The target is a MarR family transcriptional regulator from Alphaproteobacteria.

Target sequence: MTTLTKDGEKAWVGLMLASRAALSRVEASLKRASLPPLSWYDVLLELGRAEGGRLRHKDLAARMLLEKYNLTRLIDRMAADGAVVRVQDEADYRGAAIQITPEGRALREKMWPVYRDAVAASFSARFTDGELAMLAGLLQRVRRPNS

Starting nanobody, numbered sequentially along the chain: QVQLVESGGGLVQAGDSLRLSCAASGRSFRFATMGWFRQALGKEREFVAVINGLIDKIYYTDSVKGRFTISRDNAKNTVYLQMNSLKPEDTAVYYCARRGPGANFDYSDPSSYAYWGQGTQVTVSS

This is the structural model for those sequences.
């Protein structure tokens, strides 16, 4: 039986506030560079990692770093500007797949240095490499299901 | 919901300049691919220039390179075509177009564009 300790509360609140602050700084950096918002980069990154640059909607949603997006509306906006396309399987009942376009790959590459530098400045540079490795390991415990 | 309105056409003499404007309404075109096409009487609509908003790439058809310049102003949602050293063979109706969401985009193919303006006439007399 475990209670919420003072250090447990501090860690929880710290995680929530640090995440919000870091994400806000990354978004601001992208906006200053006249680049799309972080939600676009999240999609492009995950599609770029996938075989053939293609994921079913469900699988893309499960991989997204940020969960607060209406993914359907986001994909519609990205498709309208040519960063991705919707690809229909012959059997429509499997759901739509999303595929990165060549222009989407080029956009991802253009966004990478701005994203990289923003994350480094707002988060990574505040820690040693050893601290980052430990933090990643500790946070992974929260991401895993306990069953 | 996307609407495109061209302006700036007219009658000019060979060697003159004109600047065409394409005002976009509805959604911002900040990251859109926008193009100019033209159609001379009795001919098919042909590619003139394109600007890709995602990666800031510009292409021109060969016959206008060095004479025409495409540009855009994101604050005004407007694309421009500066046409210098106009020739009689530049006489056409000029159309502004915006890329659609389809696969296999070809910037020079009119079928790759989903939205079109009504056109503006440019007439170059000798």
């Amino acid at each position: 039986m475990t209670t919420l300790t003072k250090d447990g509360e501090k860690a929880w609140v710290g995680l929530m506030l640090a995440s919000r602050a870091a994400l806000s700084r990354v978004e601001a950096s992208l906006k200053r560079a006249s680049l799309p918002p972080l939600s676009w980069y999240d999609v492009l990154l995950e599609l770029g990692r996938a075989e053939g640059g293609r994921l079913r909607h469900k699988d893309l949603a499960a991989r997204m770093l940020l969960e607060k997006y209406n993914l359907t509306r986001l994909i519609d906006r990205m498709a309208a500007d040519g960063a991705v396309v919707r690809v229909q399987d012959e059997a429509d009942y499997r759901g739509a797949a999303i595929q990165i376009t060549p222009e989407g790959r080029a956009l991802r590459e253009k966004m990478w240095p701005v994203y990289r530098d923003a994350v480094a400045a707002s988060f990574s540079a505040r820690f040693t490499d050893g601290e980052l490795a430990m933090l990643a390991g500790l946070l992974q415990r929260v991401r895993r299901p306990n069953s | 919901q996307v609407q495109l309105v061209e302006s700036g056409g007219g009658l000019v003499q060979a060697g003159d300049s004109l600047r065409l404007s394409c005002a976009a309404s509805g959604r911002s075109f900040r990251f859109a691919t926008m193009g100019w096409f033209r159609q001379a009487l009795g001919k098919e609509r042909e590619f003139v220039a394109v600007i890709n908003g995602l990666i800031d790439k510009i292409y021109y058809t060969d016959s206008v390179k060095g004479r025409f310049t495409i540009s855009r102003d994101n604050a005004k949602n407007t694309v421009y075509l500066q046409m210098n050293s106009l020739k009689p063979e530049d006489t056409a109706v000029y159309y502004c177009a915006r890329r659609g969401p389809g696969a296999n985009f070809d910037y020079s193919d009119p079928s790759s564009y989903a939205y079109w303006g009504q056109g503006t006439q440019v007439t170059v007399s000798s």

No binding has been measured; all structures and outcomes described here are computed predictions.

Trial 1 makes the edit p.Arg27Trp in CDR1. Versus the reference, which is the best design so far and at this point the starting nanobody, the variant is probably the weaker binder. Arg27 has no stable contact with the target, and tryptophan only grazes target Ala80. These contacts do not explain the decline, although losing a positive charge near an acidic part of the target may contribute.

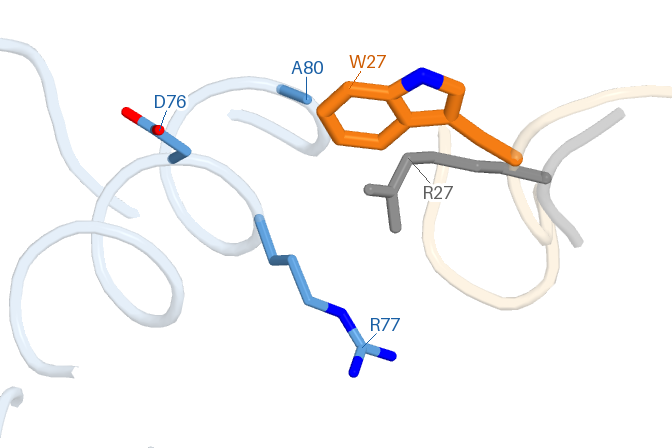
The p.Arg27Trp edit beside target Asp76, Arg77 and Ala80, with the old side chain in gray, the new one in orange and target residues in blue. Only one of the repeated predictions is pictured each time, with dashes for its possible hydrogen bonds; the discussion ignores those that don't recur across predictions.

Trial 2 combines p.Phe31Asp in CDR1 with p.Arg98Tyr in CDR3. Predicted binding is much weaker than that of the reference, and the variant cannot be placed reliably on the target. In the reference, Phe31 rests against target Leu35, Pro36, Trp40 and Asp81, while Arg98 forms a salt bridge with Asp81. Aspartate would bring a negative charge to a largely nonpolar patch with an acidic neighbor, and tyrosine cannot keep the ion pair. The effects of the two edits are not separated.

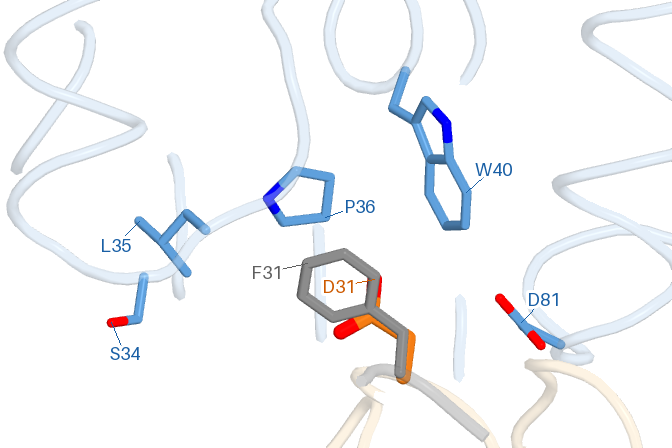
The p.Phe31Asp edit, overlaid on the reference pose, with target Leu35, Pro36, Trp40 and Asp81.

In trial 3 the binder carries p.Ile55His in CDR2 and is expected to underperform the reference by a wide margin. Ile55 lies against Ala106 on a target helix, whereas the histidine variant has no dependable binding geometry. A flat, polar imidazole is presumably a poor substitute for an aliphatic side chain against the alanine methyl group.

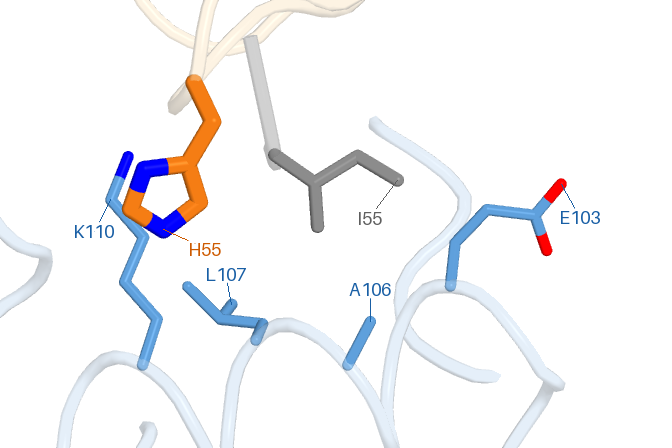
The p.Ile55His edit, overlaid on the reference pose, with target Glu103, Ala106, Leu107 and Lys110.

Trial 4 introduces p.Ala103Ile in CDR3. Versus the reference, this variant is probably a far weaker binder. Binder Ala103 only brushes Val85 on a target strand, and with isoleucine the arrangement of the complex becomes uncertain. So light a contact says little about the cause, but branching next to the backbone may disturb the conformation of the loop.

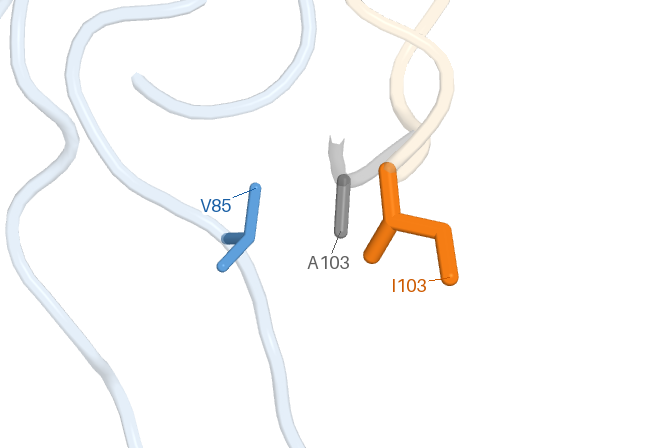
The p.Ala103Ile edit beside target Val85.

Trial 5 assesses p.Leu54Tyr in CDR2, and modelled binding falls far below that of the reference. Leu54 sits against target Asp81, Gly82 and Ala83, where a helix gives way to a loop. No reliable complex emerges with tyrosine. Glycine and alanine let a partner come close to the target backbone, and a long, rigid phenol may not fit where leucine does.

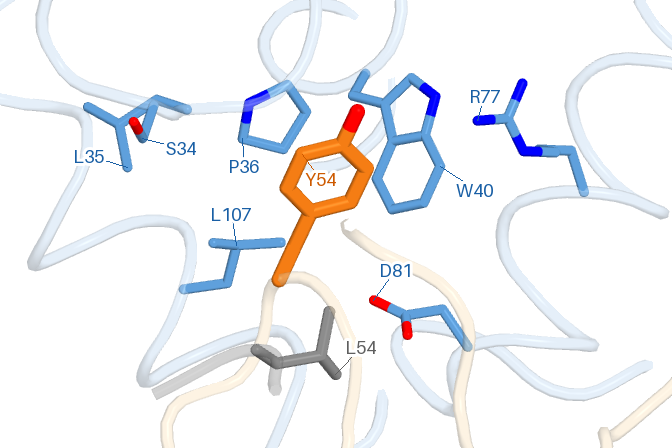
The p.Leu54Tyr edit with target residues including Leu35, Trp40, Asp81 and Leu107.

In trial 6 the binder carries p.Ile55Tyr in CDR2 and p.Ala103Trp in CDR3, and is predicted to underperform the reference severely. Large rings replace the side chains that meet target Ala106 and, lightly, Val85, and the position of the binder is left unresolved. Together with the histidine result, this is consistent with an aliphatic preference at binder position 55, although either edit could be responsible here.

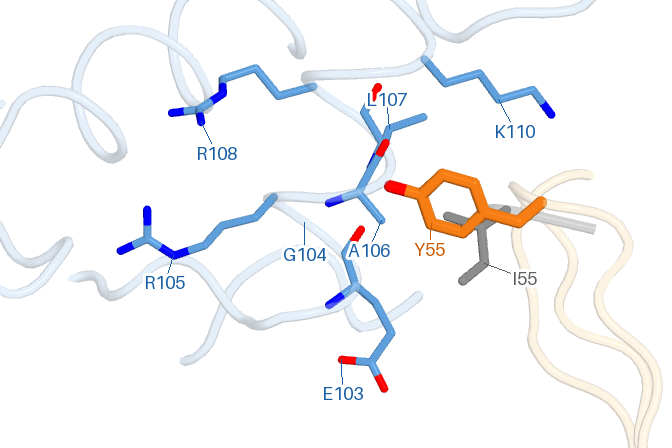
The p.Ile55Tyr edit, overlaid on the reference pose, with target residues including Glu103, Ala106, Leu107 and Lys110.

Trial 7 tests p.Ala103Tyr in CDR3. Versus the reference, the variant is probably an equally good binder. Where alanine only skims target Val85, tyrosine spreads across Val85, Gln99, Thr101 and Pro102. The position can therefore hold a large side chain, so bulk alone is unlikely to explain the isoleucine result. The broader contact brings no predicted advantage, and the edit is not kept.

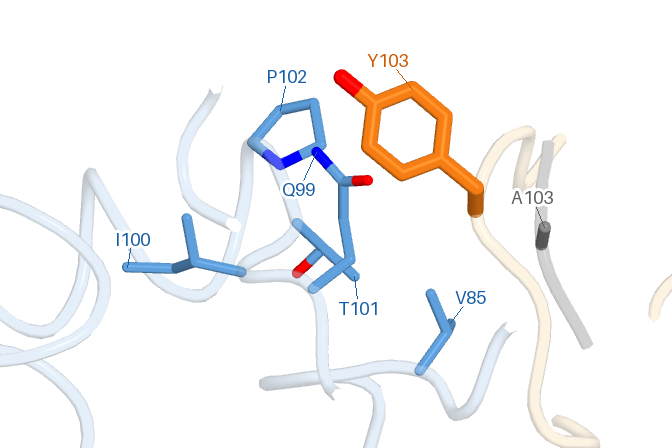
The p.Ala103Tyr edit with target Val85, Gln99, Thr101 and Pro102.

Trial 8 examines p.Arg99Leu in CDR3, for which computed binding is much weaker than that of the reference. Binder Arg99 contacts target Gly82 and forms a salt bridge with Glu103 on the nearby helix. The leucine variant settles into no trustworthy orientation. Leucine lacks both the reach and the positive charge of arginine, and either may matter near this acidic residue.

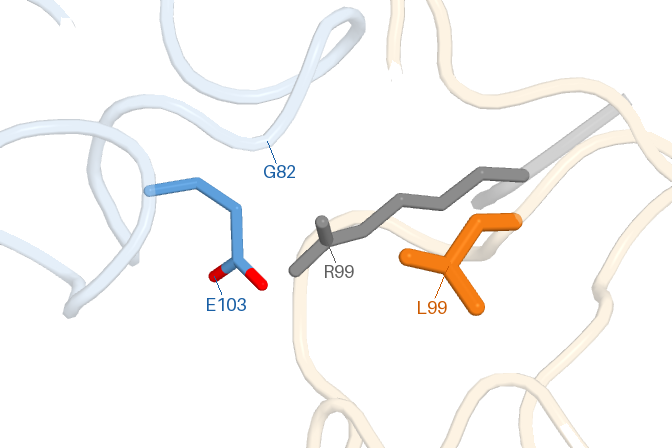
The p.Arg99Leu edit with target Gly82 and Glu103.

In trial 9 the binder carries p.Pro101Ile in CDR3 and is expected to underperform the reference greatly. Binder Pro101 makes only glancing contact with target Ala79, Ala80 and Val85, yet the isoleucine variant cannot be positioned with confidence. Proline restricts the backbone, so its contribution may lie more in shaping CDR3 than in direct contact.

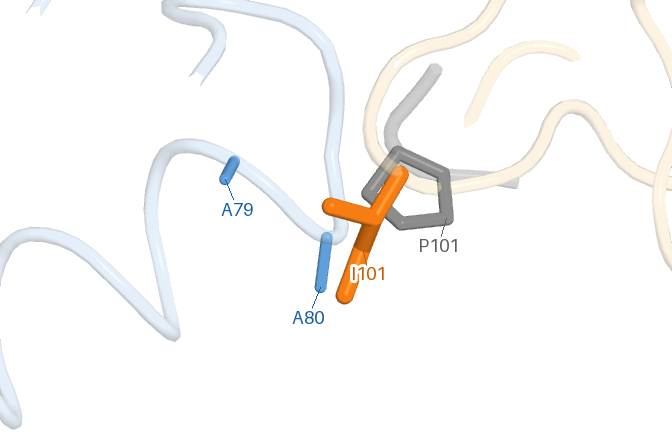
The p.Pro101Ile edit beside target Ala79 and Ala80.

Trial 10 makes the single edit p.Phe31Ile in CDR1. Versus the reference, this is probably a much weaker binder. The phenyl ring covers target Leu35, Pro36, Trp40 and Asp81, whereas isoleucine yields no well-defined complex. Hydrophobicity alone thus seems insufficient. The patch probably needs the reach and flat face of an aromatic ring, which suits proline and tryptophan neighbors.

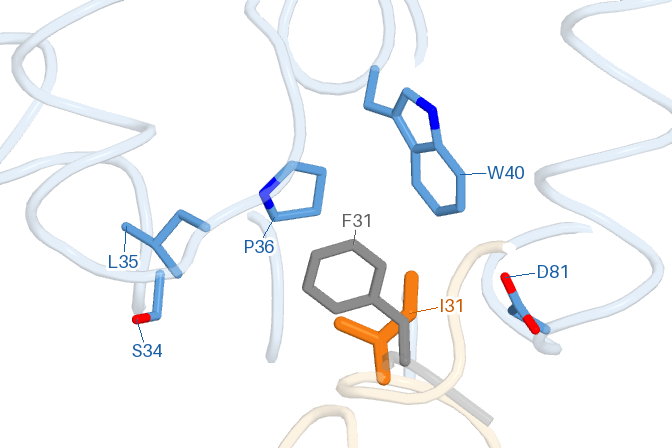
The p.Phe31Ile edit with target Leu35, Pro36, Trp40 and Asp81.

Trial 11 pairs p.Asn52Ile in CDR2 with p.Arg99Lys in CDR3, and predicted binding is stronger than that of the reference. Ile52, like the asparagine before it, only grazes target Glu103. Lys99 gives up the arginine's contact with Gly82 and its salt bridge with Glu103, and lightly meets Ala80 instead. Meanwhile, the unedited binder Phe105 comes to rest against target Gly82, Val85 and Thr101.

The gain may come from this rearrangement, with a phenyl ring settling on surface that the arginine partly occupied. The salt bridge from position 99 appears dispensable in this setting, although lysine, unlike leucine, retains a long, positively charged side chain. Neither edit can be credited alone. Both are carried forward, and this variant becomes the reference.

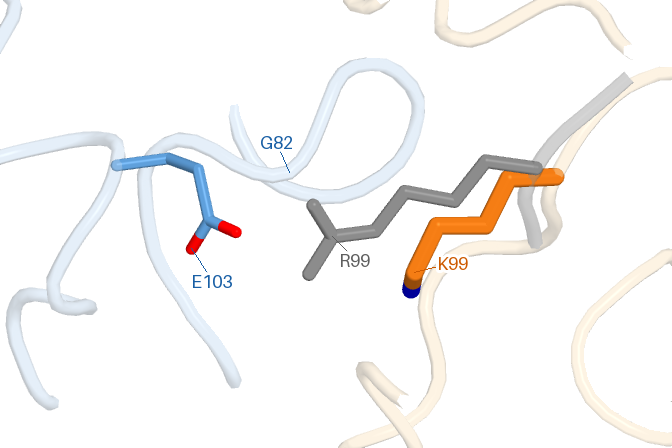
The p.Arg99Lys edit with target Gly82 and Glu103.

In trial 12 the binder carries p.Gly102Lys in CDR3 and is modelled as underperforming the reference. Glycine and lysine alike make marginal contact with target Val85. However, binder Ala103 now presses against Val85, and Phe105 loses its contacts with Gly82 and Val85. Glycine may permit a loop conformation that seats Phe105, and the alanine contact seems an inadequate replacement.

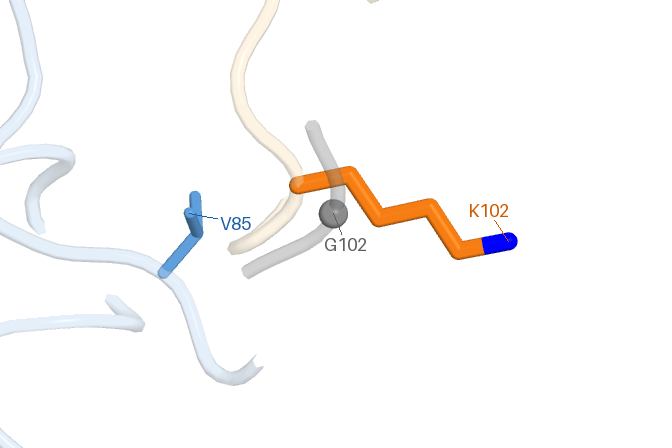
The p.Gly102Lys edit beside target Val85.

Trial 13 combines p.Phe31Tyr in CDR1 with p.Asp56Gln in CDR2. Versus the reference, the variant is probably the weaker binder. Tyr31 keeps the ring's contacts with target Leu35, Pro36 and Asp81, reaches Trp40, which Phe31 no longer does in the reference, and forms a hydrogen bond to the Leu35 backbone. Gln56 exchanges a salt bridge with target Lys110 for faint contact with Ser34 and Lys110. The lost ion pair is the more plausible cause, but the edits are not tested separately.

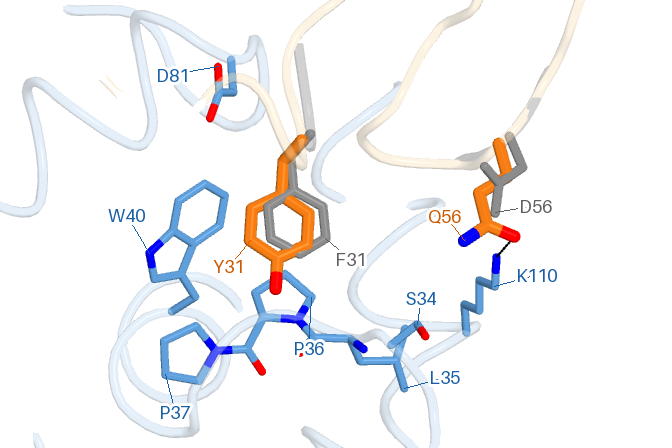
The p.Phe31Tyr and p.Asp56Gln edits with target residues including Leu35, Pro36, Trp40, Asp81 and Lys110.

Trial 14 assesses p.Ile52Phe in CDR2 together with p.Tyr107Trp in CDR3, and expected binding is far weaker than that of the reference. Both original residues face target Glu103: Ile52 brushes it, and binder Tyr107 forms a hydrogen bond to it. The variant has no credible placement on the target. Two larger side chains may crowd the glutamate, and tryptophan lacks the tyrosine hydroxyl, but the share of each edit is unknown.

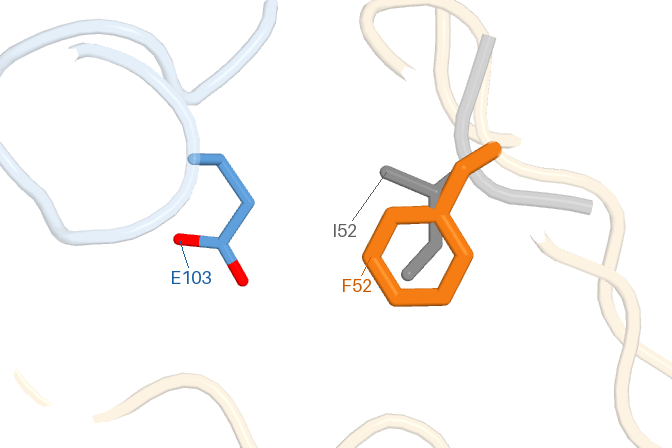
The p.Ile52Phe edit beside target Glu103.

In trial 15 the binder carries p.Arg30Ser in CDR1 and is predicted to roughly match the reference. Arg30 just reaches target Ser34 and Leu35, and serine makes no lasting contact. This peripheral position appears to need neither length nor charge. The reference is unchanged.

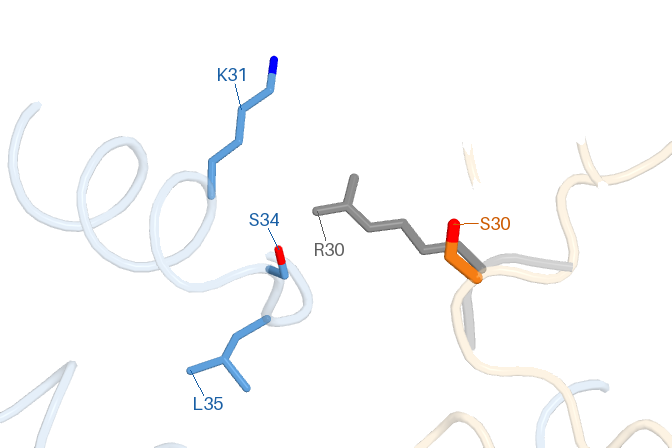
The p.Arg30Ser edit with target Lys31, Ser34 and Leu35.

Trial 16 introduces p.Arg98Leu in CDR3. Versus the reference, the variant is probably the stronger binder. Arg98 forms a salt bridge with target Asp81, whereas leucine has no persistent target contact, so the contacts do not account for the gain. Leucine may support the base of CDR3 better, or the ion pair may barely repay the cost of stripping water from its charges. The edit is carried forward into a new reference.

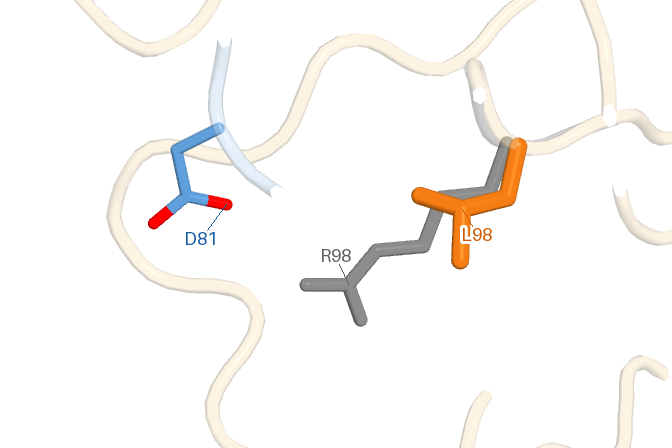
The p.Arg98Leu edit beside target Asp81.

Trial 17 pairs p.Asp56Thr in CDR2 with p.Phe105Tyr in CDR3, and computed binding is weaker than that of the reference. Thr56 reduces the salt bridge with target Lys110 to a hydrogen bond. Phe105 lies against target Gly82, Val85, Thr101 and Glu103, but Tyr105 retains only Thr101 and adds Pro102. Elsewhere, binder Leu54 shifts from target Glu103 and Leu107 toward Asp81 and Gly82, and binder Tyr107 gains packing against Glu103. The missing negative charge and a ring displaced by its added hydroxyl could each contribute. Neither edit is kept.

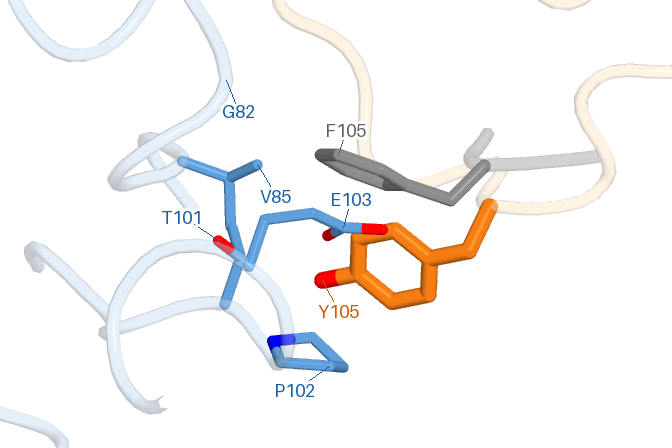
The p.Phe105Tyr edit with target Gly82, Val85, Thr101, Pro102 and Glu103.

The best design overall is that of trial 16, carrying p.Asn52Ile, p.Arg98Leu and p.Arg99Lys. It is predicted to bind far better than the starting nanobody, with moderate confidence in the modelled interface.

Final sequence: QVQLVESGGGLVQAGDSLRLSCAASGRSFRFATMGWFRQALGKEREFVAVIIGLIDKIYYTDSVKGRFTISRDNAKNTVYLQMNSLKPEDTAVYYCALKGPGANFDYSDPSSYAYWGQGTQVTVSS

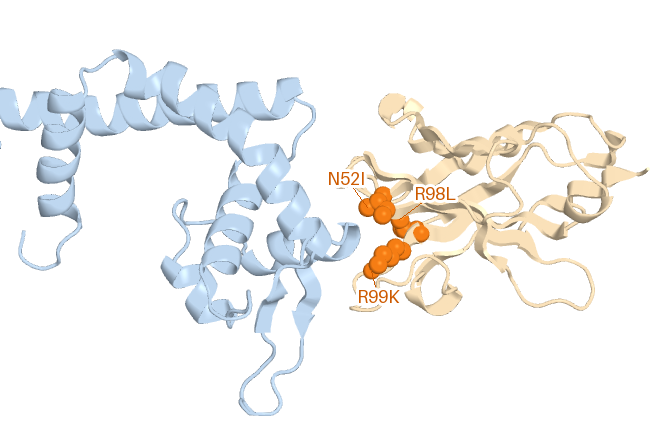
The final complex, with the target in pale blue, the binder in pale orange and the side chains that differ from the start as orange spheres.

Against this target, the predictions favor nonpolar packing supported by a few polar anchors. In CDR1, position 31 calls for an aromatic ring, with phenylalanine covering target Ser34, Leu35, Pro36 and Asp81, and Arg27 supplies the salt bridge to Asp81 in the final design. In CDR2, aliphatic side chains are preferred, with Leu54 against target Ala83, Glu103 and Leu107, and Ile55 against Ala106 and Leu107. An acidic residue at position 56 appears to suit target Lys110, although it is only ever replaced alongside another edit.

In CDR3, the predictions favor Phe105 seated on target Gly82, Val85, Thr101 and Glu103, and Tyr107 hydrogen-bonded to Glu103. Binder Pro101, which rests on target Ala79, and Gly102 probably maintain the loop shape. Leucine is preferred at position 98, and lysine at 99 in combination with Ile52, even though both give up salt bridges.

The predictions argue against rings at binder positions 54 and 55, isoleucine at 31, 101 or 103, leucine at 99, lysine at 102, tryptophan at 27, and enlarging positions 52 and 107 together. Serine at 30 and tyrosine at 103 are tolerated without predicted benefit. Added contact does not by itself improve modelled binding, and changes that unseat Phe105 are best avoided.